# Sequence changes in a minibinder against a hint domain protein

The target is the Hedgehog/intein hint domain protein from Ruminococcus callidus.

Target sequence: MATIALYKDKLNGVGGLIDNIIKSSNNLDTQLGTLKSTLQGVSNSTYNLQDTVNSISSSSKTEKEKVNDLKKLNKQVTEFITTTVKRDNSARDEINKSKKDFYAKVQLFKAGLRKKCHRKDCG

Starting binder sequence: SLLSDIIDIIQKVLKSMRKDVRDVLDVALDKAKKGGLSDKDIKKLEKQLKKIDADTLKEFEKNKKDIVKLEKDDD

Every structure and outcome described here was computed, and none comes from a binding measurement.

1. The first mutant made four changes in the binder: V27Q, K31H, G35E and E59D. V27 had no lasting contact, K31 grazed target L49, D51 and T52, G35 grazed target Y47, and E59 hydrogen-bonded to target S24. Predicted binding was stronger, and this became the running best. H31 packed against the residues lysine had grazed and hydrogen-bonded to target T52, while E35 lay against target N48 and L49, bonding to the N48 backbone. Q27 made only faint contact, and D59 lacked glutamate's bond. A firmer hold around the target loop probably helped, though no change was isolated.

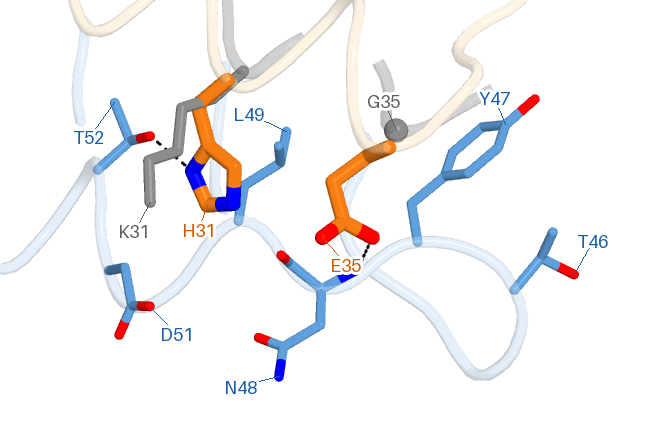
K31H and G35E near target N48, L49 and T52, with old side chains gray, new ones orange and target residues blue. In every panel, a dashed line is a polar contact in that particular model; a bond that most other predictions lack is treated as absent in the text.

2. Next came M17T and S38P. In the binder's first helix, M17 had rested against target I21, S25 and E63; in its connecting loop, S38 had brushed target Y47. The result was a predicted gain, and both changes were carried forward. T17 hydrogen-bonded to target E63 and K66, and P38 settled against Y47. A hydroxyl may suit those charged neighbors, and proline may stiffen the loop while covering the aromatic ring.

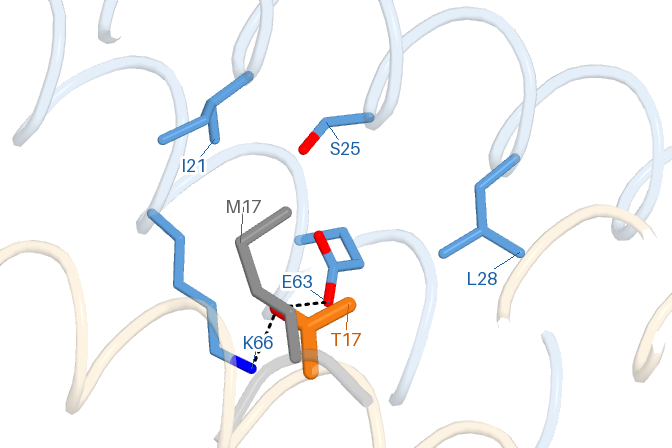
M17T beside target I21, S25, E63 and K66.

3. This mutant combined L3I, L29V, E35Q and L70M. L3 had touched target K10, L29 had no steady partner, E35 held target N48 and L49, and L70 covered target K10, G13 and V14. It was inferior by the score and was dropped. Q35 preserved glutamate's contacts, I3 added target Y7, and M70 shifted toward target L17, which binder I67 released. These exchanges do not clearly explain the loss.

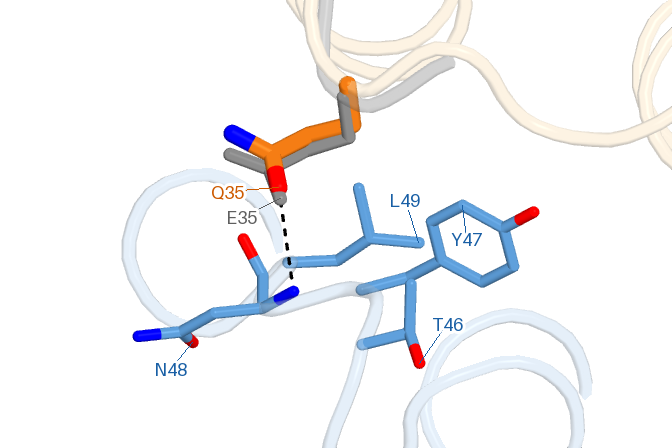
E35Q near target N48 and L49, with the old binder overlaid on the new pose.

4. L2D and L37S replaced two leucines, the first grazing target Y7 and the second nestled among target V42, Y47 and L49. Predicted binding was weaker, so neither was kept. D2 met target Y103, S37 retained only Y47, and binder H31 and E35 lost their bonds to the target N48 backbone. Serine was probably too small and polar for that hydrophobic patch, although D2 may have contributed.

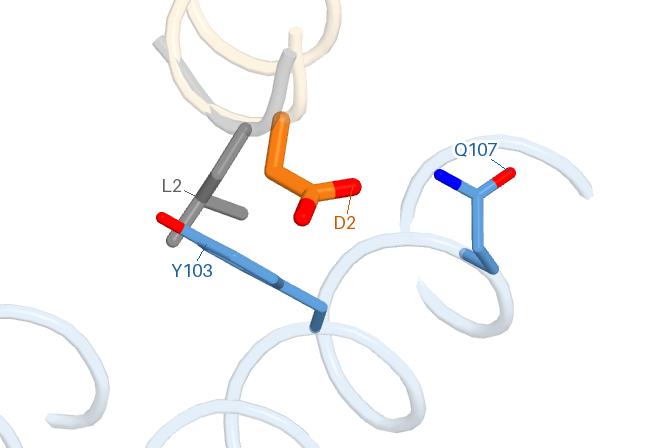
L2D in an overlay, beside target Y103 and Q107.

5. D20R and D73Q altered two acidic positions. D20 had formed a salt bridge with target K66 while sitting near the like-charged E63, and D73 had a backbone hydrogen bond with target K10. Predicted binding was about the same, and the running best stood. R20 paired with target E63 and bonded to S59, but now faced the positive K66; Q73 stayed against K10. Reversing the charge apparently traded one mix of attraction and repulsion for another.

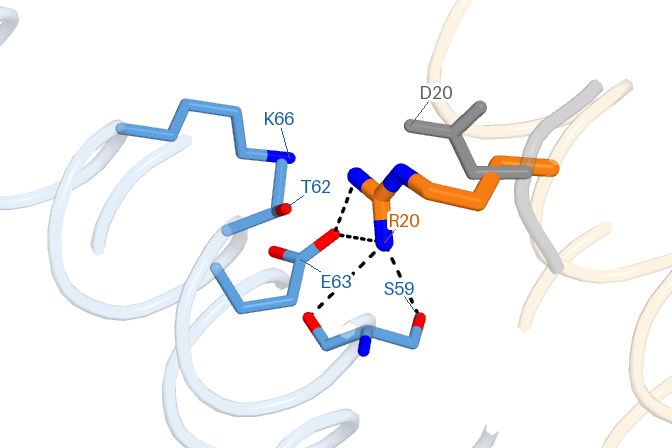
D20R among target S59, T62, E63 and K66.

6. E35D shortened the side chain holding target N48 and L49, and I67H replaced one resting on target L17. A large predicted loss followed, and both were discarded. D35 reached only L49, while H67 scarcely met L17. Shorter reach at the loop and a polar ring beside a hydrophobic residue were both plausible causes.

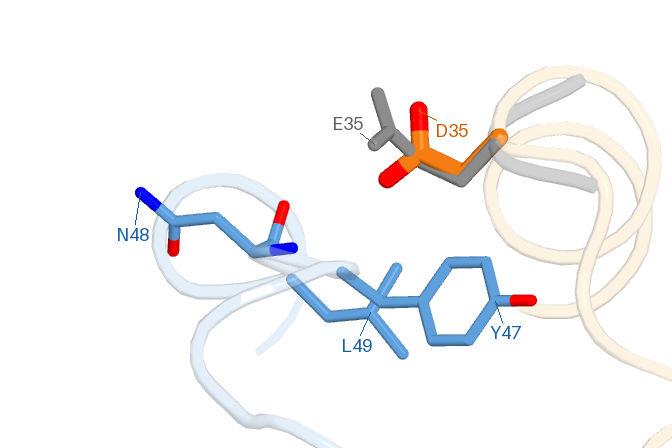
E35D in an overlay, with target Y47, N48 and L49.

7. I6M was paired with E61K. I6 had lightly touched target L11, V14, L73 and V77, whereas E61 had no stable contact. The mutant was level by the score and was not adopted. M6 packed more fully against L11, V14 and V77, and K61 found no partner. The extra packing may have been offset by the cost of ordering a flexible methionine.

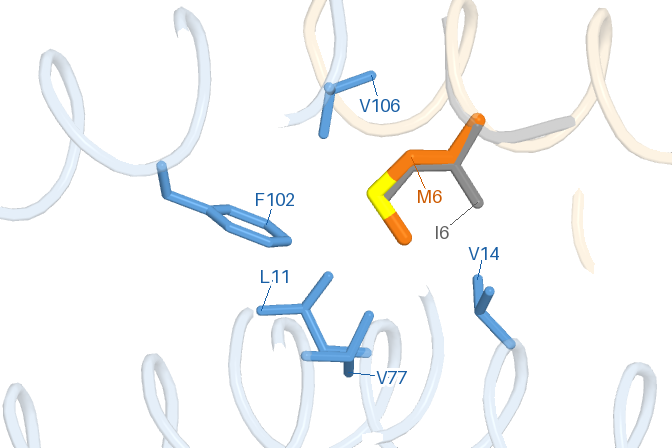
I6M in an overlay, near target L11, V14 and V77.

8. The changes here were E35Y, at the contact with target N48 and L49, and N63H, at a contact with target I21. Predicted binding hardly moved, leaving the running best in place. Y35 still covered both loop residues but lacked the backbone bond, and binder H31 lost part of its hold. H63 added target N20 and a hydrogen bond to S24. The effects may have cancelled, or the bond from position 35 may have been dispensable.

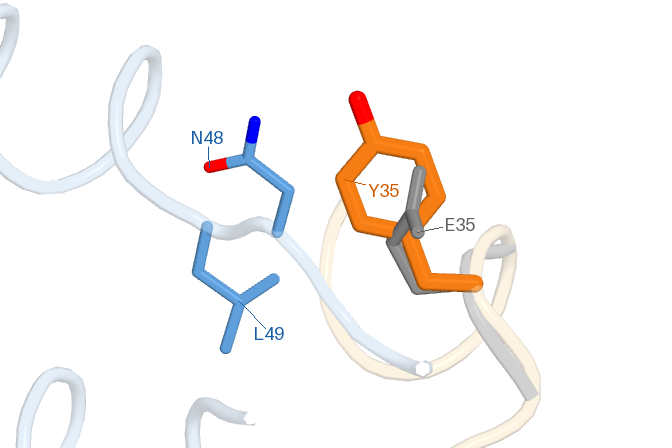
E35Y in an overlay, beside target N48 and L49.

9. L37W and L49Y introduced aromatic rings. Binder L37 had sat among target V42, Y47 and L49, and the binder's own L49 against target L35. Predicted binding was far weaker, and the mutant was set aside. W37 kept its neighbors and added target L39, but Y49 had no steady contact and binder H31 lost its bond to target T52. The added bulk may have disturbed the fit around this end of the helices.

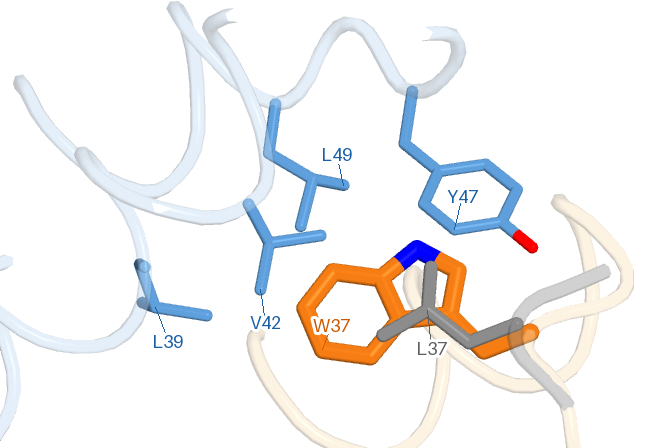
L37W in an overlay, among target L39, V42, Y47 and L49.

10. L2R and D74E lay near opposite ends of the binder chain, where L2 had skimmed target Y7 and D74 target K10. There was no clear predicted gain or loss, and neither was retained. R2 leaned on target Y103 and E74 made a backbone hydrogen bond with K10, which binder L70 released. Contacts near mobile chain ends may count for little.

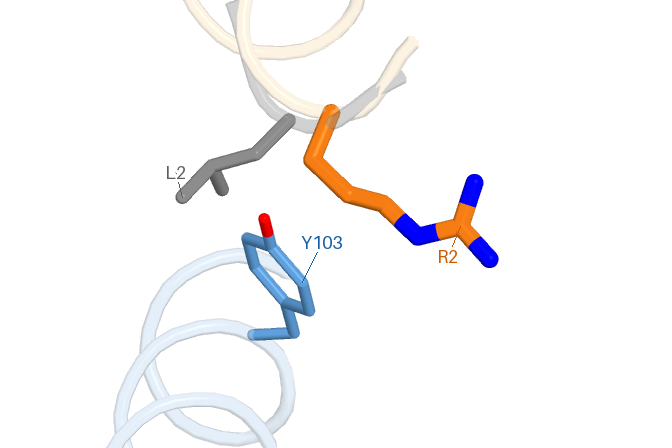
L2R in an overlay, next to target Y103.

11. D59E restored the starting residue at a contact with target S24, and D74E again changed the residue skimming target K10. Predicted binding was essentially unchanged, so the running best stayed. E59 regained its hydrogen bond to S24, while E74 remained only loosely near K10. An exposed bond competes with water, which may explain why restoring it added little.

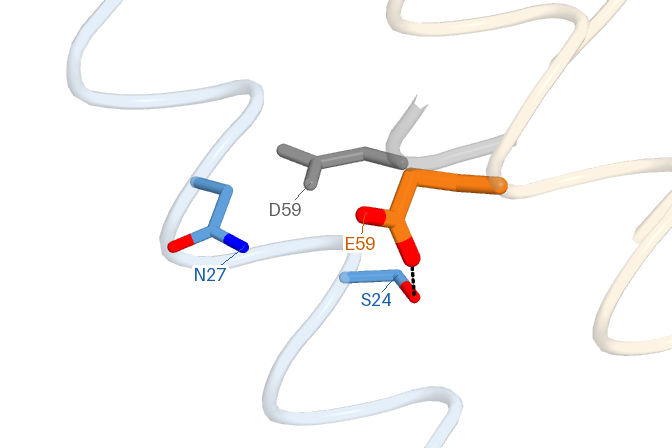
D59E beside target S24 and N27.

12. I6Q and V24L both lay in the first helix. I6 had made glancing contact with target L11, V14, L73 and V77, and V24 with target S55, I56 and S59. Together they were predicted to boost binding, and both joined the running best. Q6 packed against target L73 and V77 and hydrogen-bonded to N74, while L24 fitted against target L32, S55 and I56. Glutamine's polar tip and leucine's extra reach probably tightened two loose sites, though their shares could not be separated.

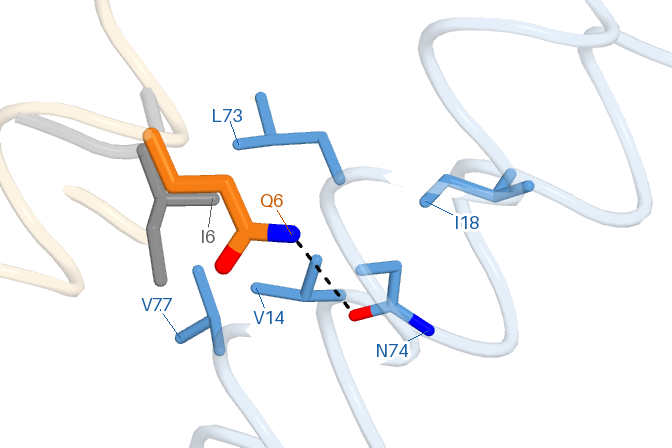
I6Q in an overlay, near target L73, N74 and V77.

13. L25F came with D55S. L25 had just reached target L35, and D55 had hydrogen-bonded to target Q31. The pair was predicted to diminish binding sharply and was rejected. F25 found no steady contact, S55 only brushed Q31, and binder L24 slipped off target L32. Phenylalanine may have crowded the binder's helices, although the lost bond was another candidate.

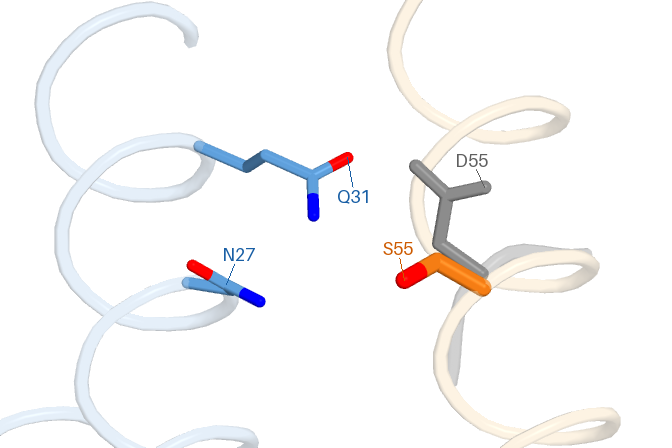
D55S beside target N27 and Q31.

14. The next changes were L2M and D75Q. In the running best, L2 now rested against target F80, F102 and Y103, while D75 had no lasting partner. Predicted binding stayed much as it was, and neither was taken forward. M2 lay against target V77 and F80, and Q75 remained free. One hydrophobic arrangement seemed to substitute for another.

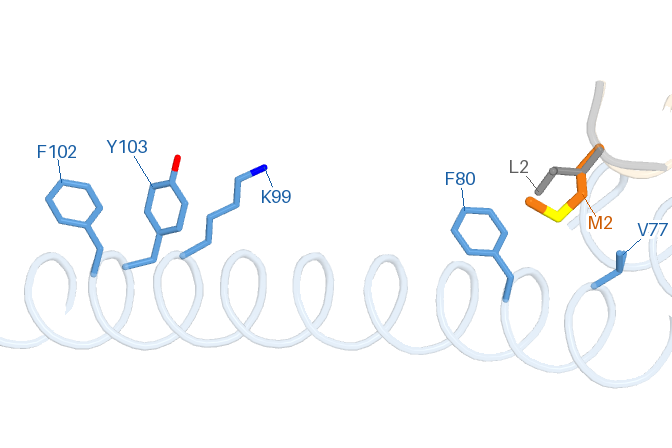
L2M among target V77, F80, F102 and Y103.

15. L14V and D55V placed valines where L14 had touched target I21 and D55 had bonded to target Q31. By the score, the mutant roughly matched the running best, which was retained. V14 still reached I21, and V55 merely grazed target N27. The Q31 bond therefore looked dispensable, pointing toward L25F as the likelier problem in mutant 13 without proving it.

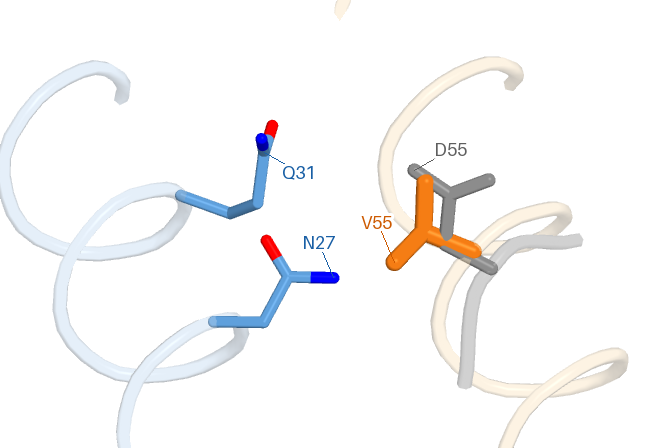
D55V beside target N27 and Q31.

16. D41E lengthened a residue with no steady contact, and D73Q neutralized one in faint contact with target K10. The predicted effect was negligible, and both were left behind. E41 skimmed target V42, and Q73 skimmed target D9 and K10, probably too lightly to matter.

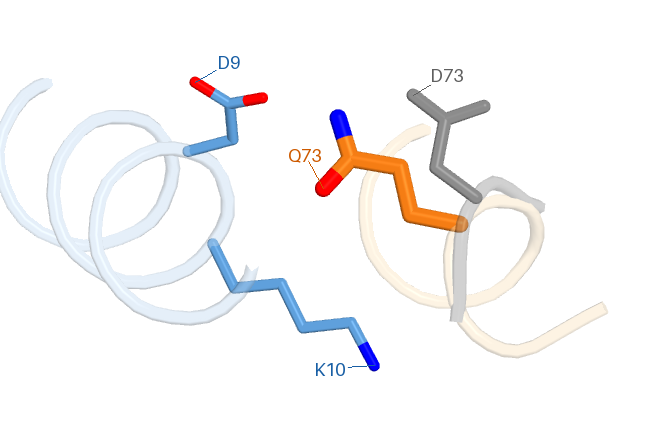
D73Q near target D9 and K10.

17. This mutant carried S16A, H31Y, D41I and D74N. S16 had hydrogen-bonded to target K66, and H31 to target T52 and the N48 backbone; D41 had no regular partner, and D74 formed a salt bridge with target K10. It was far inferior by the score and was abandoned. A16 and Y31 lost their hydrogen bonds, N74 exchanged the salt bridge for a backbone bond, and I41 met target V42. The lost polar interactions probably outweighed the additions, with tyrosine perhaps too long to stand in for histidine.

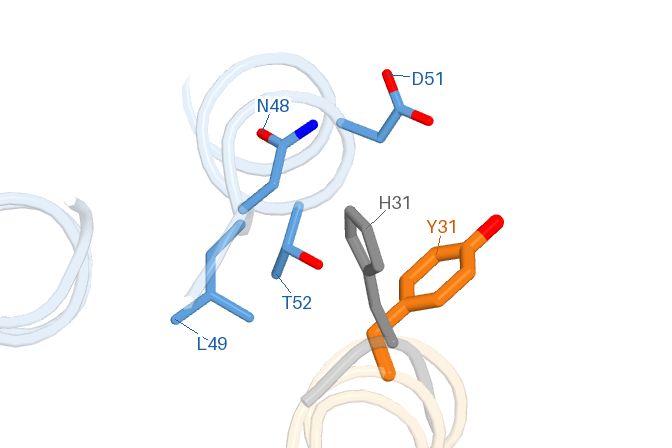
H31Y near target N48, L49, D51 and T52.

18. I9M and V21I varied two hydrophobic residues, I9 against target L73 and F109, and V21 against target L28. Predicted binding was comparable, and the running best held. M9 kept only L73, and binder I21 still met L28. A few contacts disappeared elsewhere, but the interface appeared to tolerate these conservative changes.

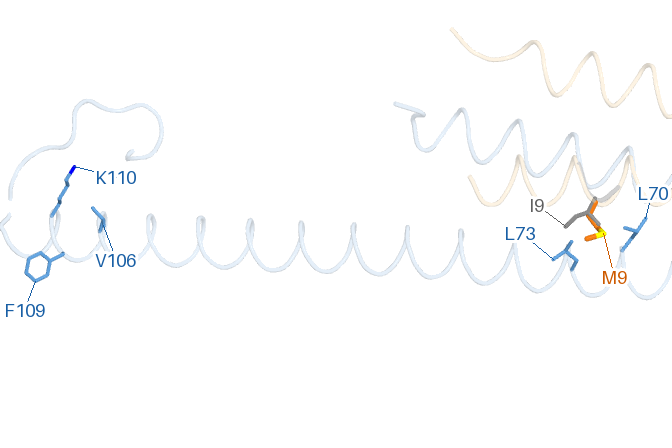
I9M beside target L70, L73 and F109.

The best design overall was mutant 12, with predicted binding far stronger than that of the start. It carried I6Q, M17T, V24L, V27Q, K31H, G35E, S38P and E59D.

Final binder sequence: SLLSDQIDIIQKVLKSTRKDVRDLLDQALDHAKKEGLPDKDIKKLEKQLKKIDADTLKDFEKNKKDIVKLEKDDD

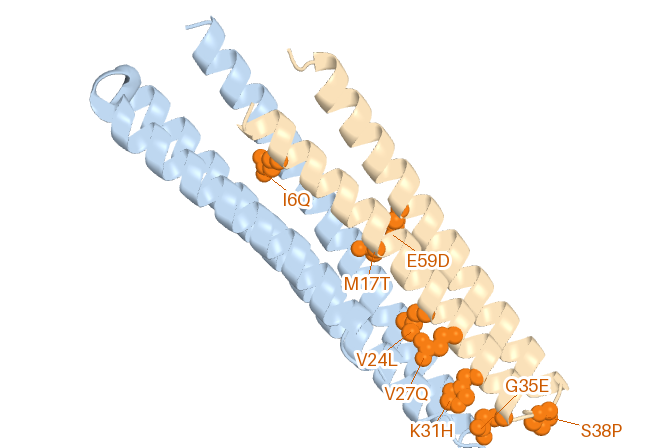
The whole final complex, with the target pale blue, the binder pale orange and side chains that differ from the start as orange spheres.

Against this target, the predictions favor two helices presenting a long hydrophobic face. Binder L2, L3, I9, I10, V13, L14, V21 and L24 supply much of it in the first helix, and L45, L49, I52, I67 and L70 in the second. Along that face, they favor polar side chains that reach a specific partner: glutamine at 6 for target N74, serine at 16 for target K66 and threonine at 17 for target E63. Around the target loop, the preferred set is histidine at 31 bonding to target T52, a residue at 35 long enough to lie against target N48, leucine at 37 and proline at 38 against target Y47.

The predictions argue against large aromatics at binder positions 25, 31, 37 and 49, serine at 37, aspartate at 35 and histidine at 67. Each came with other changes, so these cautions are inferences, as are the preferences for individual new residues. Reversing the charge at 20, adding exposed hydrogen bonds and adjusting the binder's acidic tail offered little predicted benefit.